Substitutions in a nanobody designed against a DUF1318 protein

The starting design was a 116-residue nanobody that sat against a largely helical surface of its target, a DUF1318 domain-containing protein from Enterobacterales. All structures and binding effects described here were computed and would need experiments to confirm them.

Target sequence: MKKRVLWLMAIGGLFSSMAMALTLDEAKTQGRLGETLSGYVAPVKQDAQTLELVSRINNGRSEQYQQVAQANHITIDQVARMAGQKLVARAQPGEYVRGINGQWLKK

Starting design: EVQLVESGGGLVQPGRSLTLSCAASGFTSSIYYSGWYRQAPGKQRELVAAIFDGSTDYADSVKGRFTISRDNAKNSIYLQMNSLRPEDTALYYCAAAEDDFVPLYWGQGTQVTVSS

The two are predicted to dock like this:
Amino acid sequence: MKKRVLWLMAIGGLFSSMAMALTLDEAKTQGRLGETLSGYVAPVKQDAQTLELVSRINNGRSEQYQQVAQANHITIDQVARMAGQKLVARAQPGEYVRGINGQWLKK
Amino acid sequence: EVQLVESGGGLVQPGRSLTLSCAASGFTSSIYYSGWYRQAPGKQRELVAAIFDGSTDYADSVKGRFTISRDNAKNSIYLQMNSLRPEDTALYYCAAAEDDFVPLYWGQGTQVTVSS
Repeated sequence: MKKRVLWLMAIGGLFSSMAMALTLDEAKTQGRLGETLSGYVAPVKQDAQTLELVSRINNGRSEQYQQVAQANHITIDQVARMAGQKLVARAQPGEYVRGINGQWLKK
Repeated sequence: EVQLVESGGGLVQPGRSLTLSCAASGFTSSIYYSGWYRQAPGKQRELVAAIFDGSTDYADSVKGRFTISRDNAKNSIYLQMNSLRPEDTALYYCAAAEDDFVPLYWGQGTQVTVSS
């Protein structure tokens, strides 16, 4: 039961099932967006398609982080940073991540 | 069942040190996230220090004074607190999570009081 909620959270995966997961994974592979330590993706490319995807993924993440924050009596920002640490650490070679200095790093 | 048990809290004078310990048991998979949170009276629970996959994160207010560490052989998480200040007074909670962060498990807390 609790593991099923994970797939909505961790990767934006299965967000519109396979199509959403592939779109986020493709965008990461193409260098269009990257994970940040804040727990939200940010655009590397500023085209409309990338910005729309970033907004959609982050809205879904925000809803999930809020639920976890309420259940644990901590702030949404604390939950998001926990997720961001994991997502940045697990970024694949060639993907972009952004740390505390605000600079993009290609893994 | 998962259990986190904190110890090491107490009453200390400003400028002194304490070490908090957290014994973890009952996890069925690897602990990815370990952390210490604190809650002062009238305030929200806040992150103090976290360790995840070999990396650490600290609240700005404790950087340079507090150190989190983990002993995987003892399944224990530690918080070394140096140069304690009155504003460090709080109930300190150990927290841990498996890979998915759901659920985030909590101990019952250990009180740290820094007062003259």

Numbering is sequential along each chain and follows no antibody scheme. In the binder's CDR1 loop, Y32 lay against target K86 and R90, and Y33 against target M82. From CDR2, F52 rested on target Q85, and D57 hydrogen-bonded to it. In CDR3, D99 made a backbone hydrogen bond with target K86 and a salt bridge with target R90, while F101 covered target M82 and K86, and L104 met target N72 and M82. The framework also took part: Y37 and W106 leaned on target I74, and W106 both touched and hydrogen-bonded to target N72.

The first trial made F52H in CDR2, and the predicted interaction with the target suffered. The phenylalanine had rested on target Q85, but the histidine variant could not be placed reliably. A more polar ring may have suited that spot less well. The starting design remained the current lead.

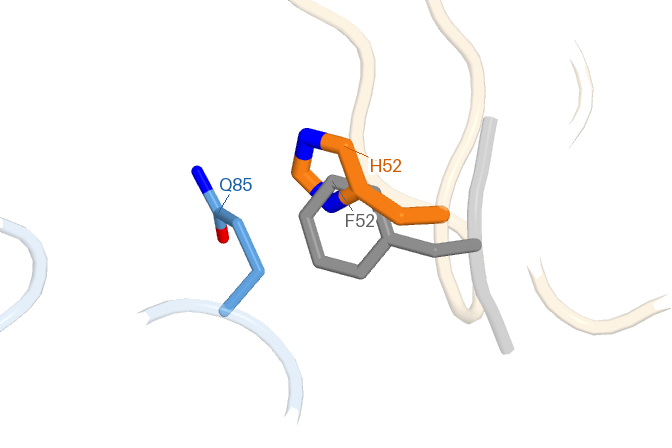
F52H beside target Q85, with the old side chain in gray, the new one in orange and target residues in blue. These views use one predicted model apiece and draw its polar contacts as dashes; the text follows the consensus of the predictions, so the two can differ.

For D100Q, in CDR3, binding was expected to be weaker than the current lead's. The aspartate had only grazed target K86, and the variant had no dependable pose, so direct contacts explained little. Removing a negative charge near a basic surface may have reduced longer-range attraction. D100 was retained.

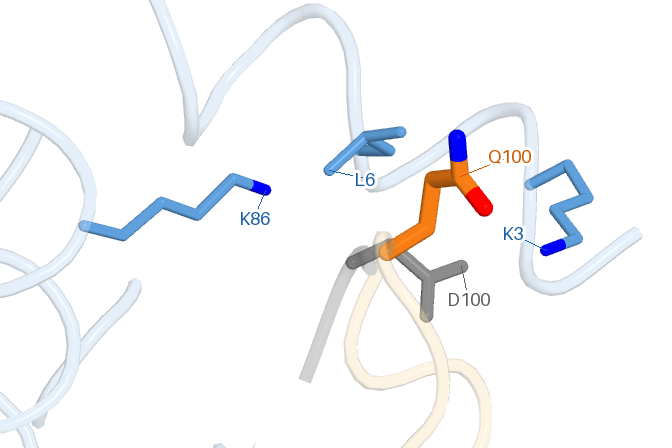
D100Q laid onto the earlier design's pose, with target K3, L6 and K86.

The Y32D substitution in CDR1 seemed to help predicted binding greatly. The tyrosine had lain across target K86 and R90, whereas the aspartate hardly reached R90. New contacts appeared elsewhere: binder L47 met target R81, binder F52 met target K86, and binder S55 made a backbone hydrogen bond with target Q85. Exchanging a bulky ring for a small acid plausibly let the binder settle differently while complementing the nearby positive charges. This variant became the current lead.

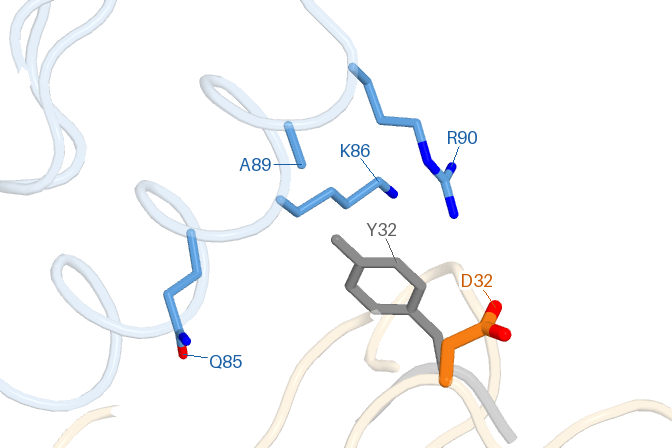
Y32D with target Q85, K86, A89 and R90.

The next trial combined S34M, F52A and V102L, which together were estimated to boost binding. Binder position 34 made no lasting target contact as either serine or methionine. In CDR2, A52 kept the phenylalanine's contacts with target Q85 and K86 but gave up those with A89 and R90. In CDR3, the longer L102 reached target V68, where valine had found no steady partner. Binder Y33 also gained contact with target K86, and binder E98 and D99 gained backbone hydrogen bonds with target K86 and R90, respectively. No substitution could be credited alone, and all three passed into the current lead.

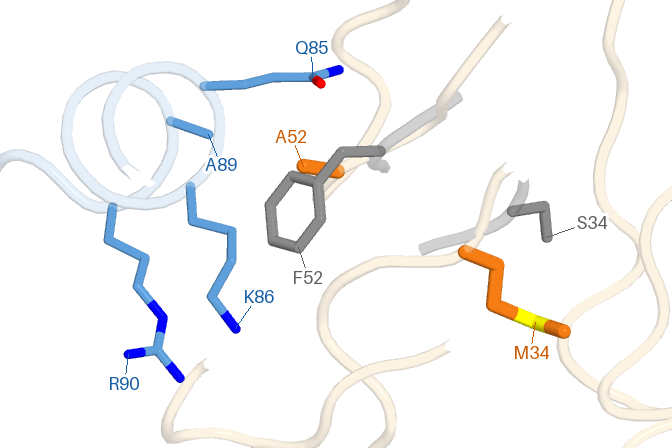
F52A and S34M with target Q85, K86, A89 and R90.

When D32F was evaluated, it was predicted to bind more weakly than the current lead. By this stage binder D32 formed a salt bridge with target R90. Phenylalanine replaced that with packing against target K86 and R90, much like the original tyrosine. Binder L47 shifted from target R81 to Q78, binder Y33 lost target K86, and binder A50 lost a backbone hydrogen bond with target Q85. An aromatic ring apparently offered less here than a charge pair, and D32 stayed.

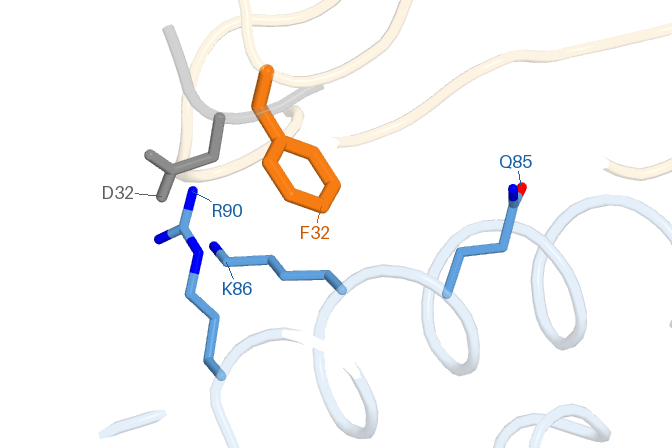
D32F with target Q85, K86 and R90.

For S55V, in CDR2, the computed verdict was strongly detrimental. Valine preserved the backbone hydrogen bond with target Q85 and added contact with target A89, so the contacts did not account for the loss. A branched, nonpolar side chain may have fitted this part of the loop poorly. The serine was kept.

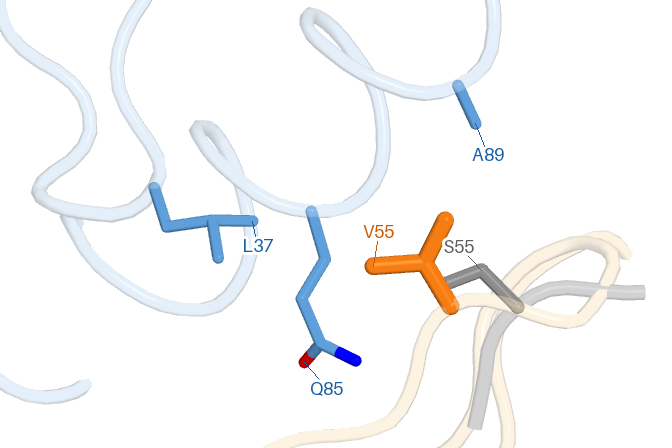
S55V with target L37, Q85 and A89.

With L104Q, in CDR3, the modelled interaction suffered badly. Leucine had nestled against target N72 and M82, and no trustworthy pose emerged for the variant. Glutamine is similar in size but ends in a polar amide, probably a poor exchange beside a hydrophobic methionine. The current lead was unchanged.

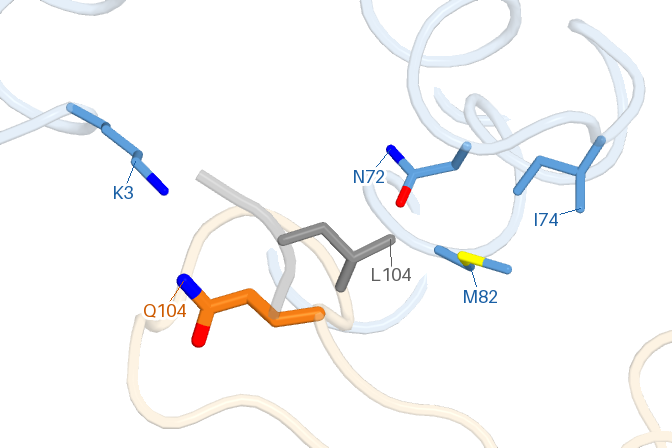
L104Q with target K3, N72, I74 and M82.

For D53M, in CDR2, expected binding was about on par with the current lead's. The aspartate had only brushed target A89 and R90, while methionine lay against both. The added packing may have offset the loss of an acid near arginine, or the position may simply have mattered little. The substitution was not carried forward.

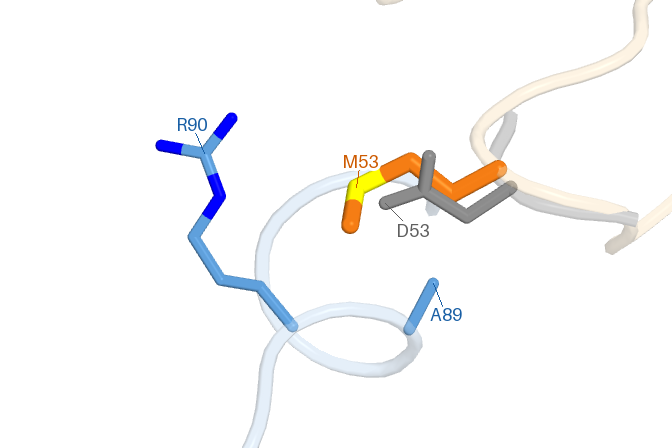
D53M with target A89 and R90.

Making S55D, E98K and L102V together seemed to hurt predicted binding severely. In the current lead, S55 and E98 made backbone hydrogen bonds with target Q85 and K86, respectively, and L102 touched target V68. The variant's placement was uncertain. A lysine near target K86 could have been repelled, and the shorter valine could have fallen short of target V68, but neither effect could be separated from that of S55D. All three were dropped.

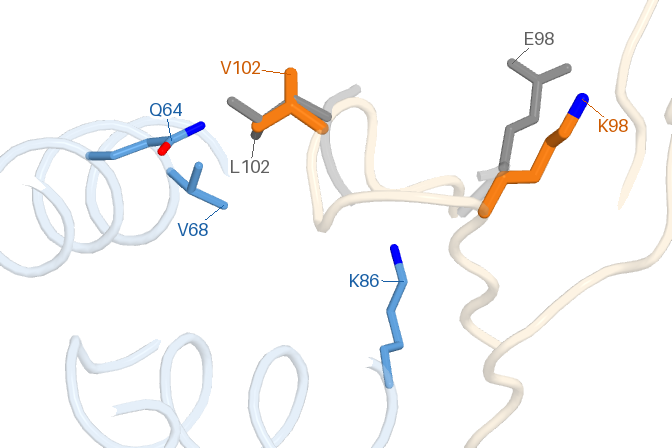
L102V and E98K with target Q64, V68 and K86.

A set of CDR3 substitutions, D99T, D100P and L102Y, was estimated to diminish binding sharply. Binder D99 had made backbone hydrogen bonds with target K86 and R90 and a salt bridge with R90. Binder D100 had skimmed target K86, and binder L102 had met target V68. With no reliable pose for the variant, the lost acids, proline's restricted backbone and tyrosine's bulk all remained possible causes. None was kept.

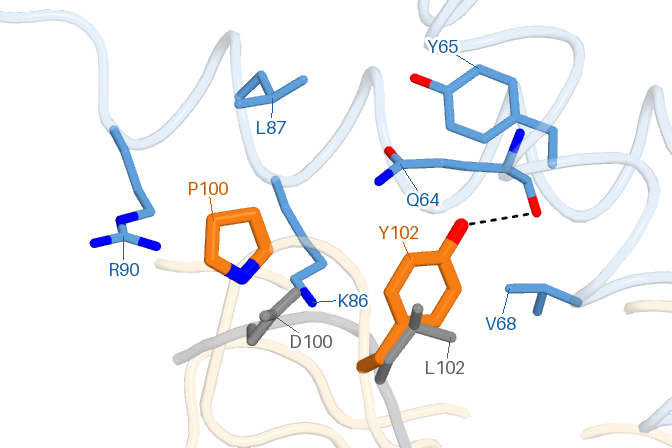
D100P and L102Y with target Q64, Y65, V68, K86, L87 and R90.

On evaluation, the CDR1 variant Y33Q was predicted to bind far more weakly than the current lead. Tyrosine had spanned target M82 and K86, and the glutamine variant could not be positioned with confidence. A broad ring can cover both methionine and the hydrocarbon stem of lysine, a job that a flexible amide probably could not do. Y33 stayed.

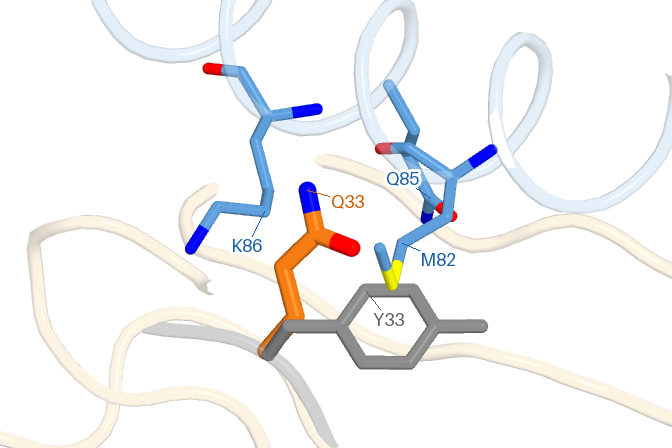
Y33Q laid onto the earlier design's pose, with target M82, Q85 and K86.

The computed verdict on D57E, in CDR2, was highly detrimental. Binder D57, originally paired with target Q85, by now formed a salt bridge with target R81. Glutamate kept the charge and added just one methylene group, yet gave no convincing pose. This suggested that the acid's reach mattered as well as its charge, and the aspartate was retained.

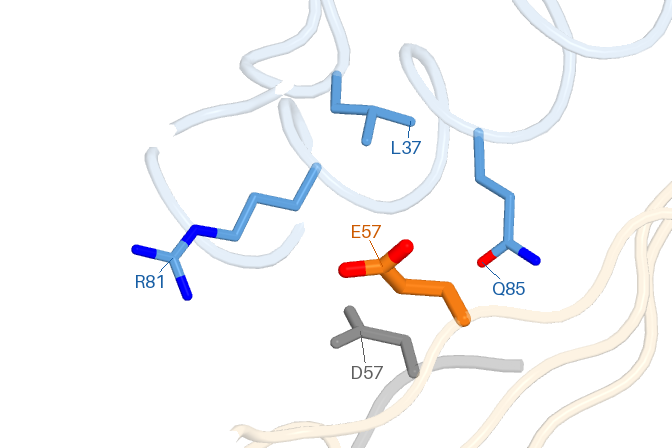
D57E with target L37, R81 and Q85.

With D99W, in CDR3, the predicted interaction suffered. Tryptophan lay against target R90 and kept the backbone hydrogen bond there, but the salt bridge disappeared, as did the backbone hydrogen bond with target K86. Aromatic rings can pair well with arginine, but here that apparently did not repay the lost polar contacts. The current lead stood.

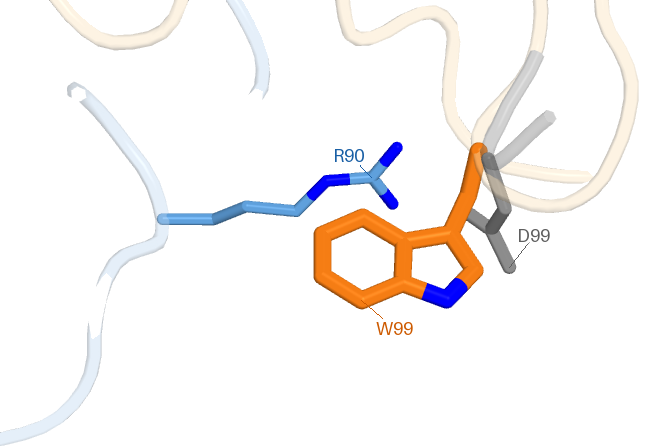
D99W with target R90.

For D32I, binding was expected to be weaker than the current lead's. Isoleucine rested on target K86 in place of the aspartate's salt bridge with target R90, and binder D99 lost its backbone hydrogen bond with that arginine. Alongside the tyrosine and phenylalanine results, this suggested that a small acid served the position better than either aromatic or aliphatic bulk. D32 was kept.

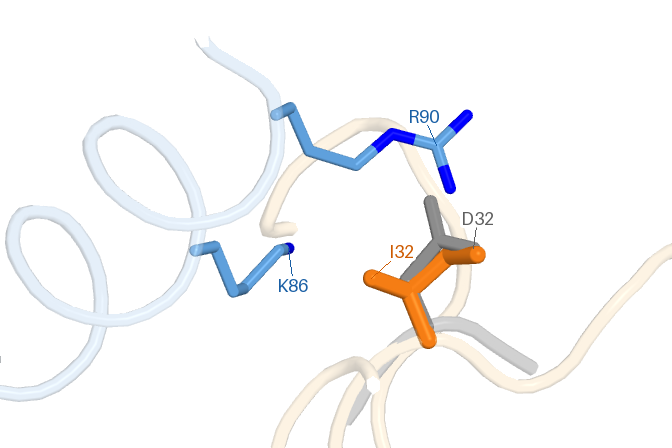
D32I with target K86 and R90.

The A97S substitution in CDR3 seemed to help predicted binding. Alanine had scarcely touched target K86, whereas serine, with its added hydroxyl, hydrogen-bonded to it. Around the same lysine, binder D32 gained packing and binder F101 a backbone hydrogen bond, while binder D100 formed a salt bridge with target R90. In exchange, binder A52 lost target K86, binder F101 lost target A83, and binder D99 lost its backbone hydrogen bond with target R90. A better polar environment for the lysine plausibly outweighed those losses. This variant became the current lead.

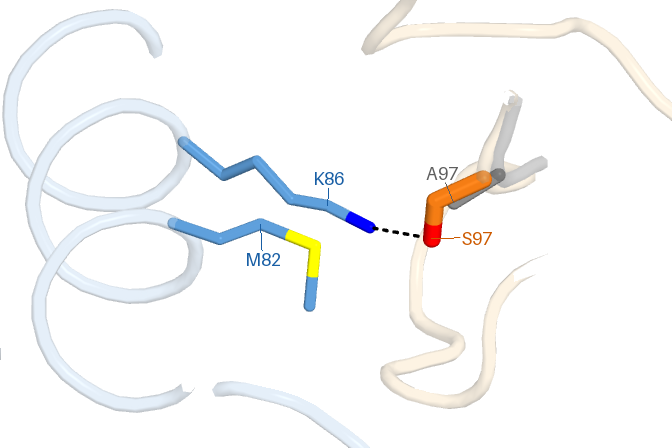
A97S with target M82 and K86, the old binder laid onto the new pose.

Together, D53S, D57K and F101Y were estimated to diminish binding greatly. Binder D53 had been at the fringe of target A89, binder D57 had paired with target R81, and binder F101 had made its backbone hydrogen bond with target K86. The variant yielded no secure pose. Facing an arginine with a lysine was a plausible liability, although this trial did not isolate it. The set was discarded.

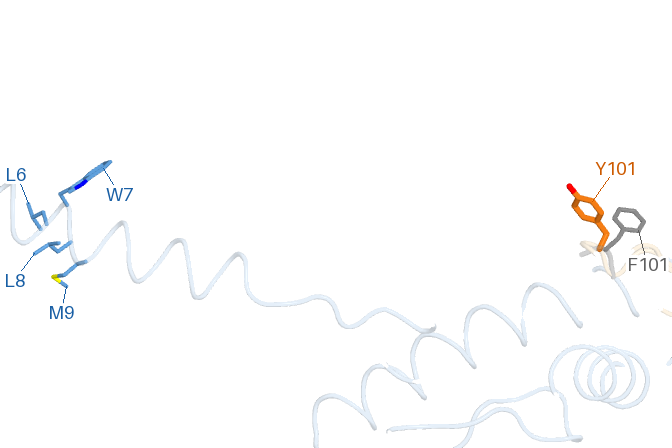
F101Y with target L6, W7, L8 and M9.

Evaluated next, D57R was predicted to bind more weakly than the current lead. The arginine hydrogen-bonded to the backbone of target L37 and R81 and lay against both, as well as target Q85. However, it replaced the salt bridge with a positive charge close to target R81, and binder L47 and Y58 lost their contacts with that residue. Binder A52 gained target K86 and binder L102 gained target M82, but the new contacts apparently compensated only in part. D57 stayed.

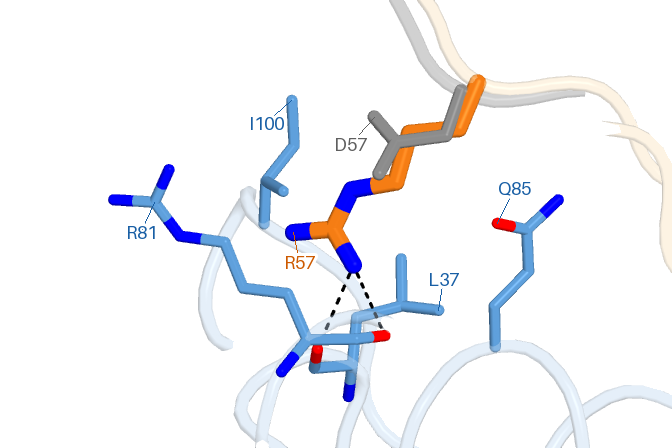
D57R with target L37, R81, Q85 and I100.

For D57S, the computed verdict was severely detrimental. Serine gave up the salt bridge with target R81 and made only glancing contact with target Q85. Binder L47 and Y58 again lost target R81, and binder Y37 lost target I74. Gains between binder D32 and target R90, binder A52 and target K86, and binder L104 and target N72 did not rescue it, and the current lead stood. Since serine and glutamate both fared worse than arginine, charge alone could not explain this position. Aspartate probably supplied a particular combination of charge and fit.

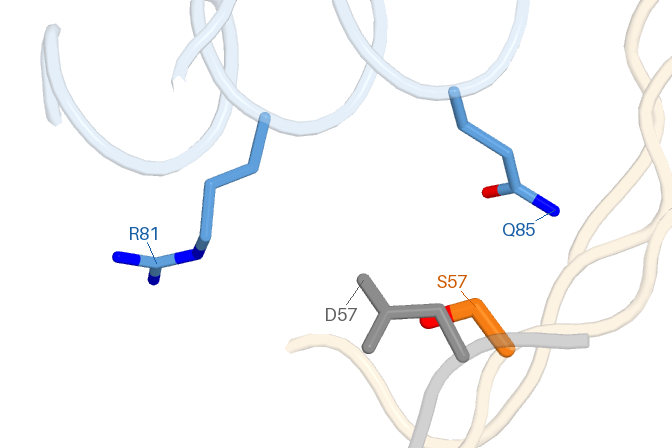
D57S with target R81 and Q85.

The best design overall carried Y32D, S34M, F52A, A97S and V102L. It was predicted to bind far better than the starting design, and its interface was modelled with confidence.

Final design: EVQLVESGGGLVQPGRSLTLSCAASGFTSSIDYMGWYRQAPGKQRELVAAIADGSTDYADSVKGRFTISRDNAKNSIYLQMNSLRPEDTALYYCAASEDDFLPLYWGQGTQVTVSS

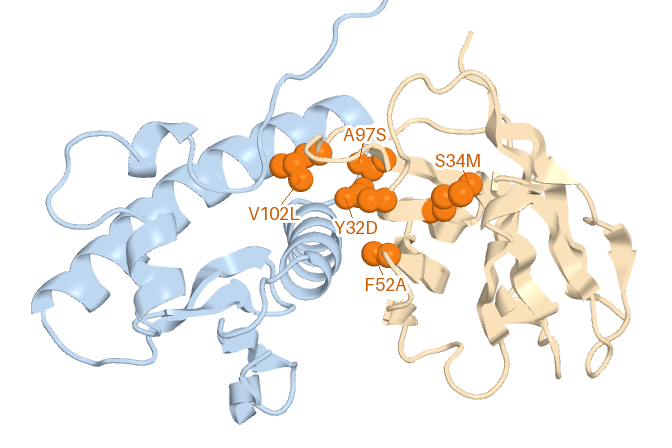
The whole final complex, with the target in pale blue, the binder in pale orange and the side chains that differ from the start as orange spheres.

Against this target, the predictions favored a binder that met the basic residues R81, K86 and R90 with short acids and well-placed hydrogen bonds. In the final complex, binder D57 paired with target R81, binder D32 with target K86, and binder D100 with target R90. A small hydroxyl at binder position 97 also engaged target K86, supported by backbone hydrogen bonds from binder E98 and F101. Aspartate was preferred to tryptophan at binder position 99, and serine to valine at position 55, beside target Q85.

The predictions also favored hydrophobic cover next to that charged patch: an aromatic ring at binder position 33 and leucine at 104 over target M82. Binder L102 ended up against target Y65 and A83, and framework Y37, R45 and W106 against target I74, although their individual contributions were not tested. The changes to avoid were bulky uncharged residues at binder position 32, glutamine at 33, 100 or 104, and any of the replacements tried for D57, even glutamate. Extra packing was not enough to improve predicted binding when it came at the price of a salt bridge.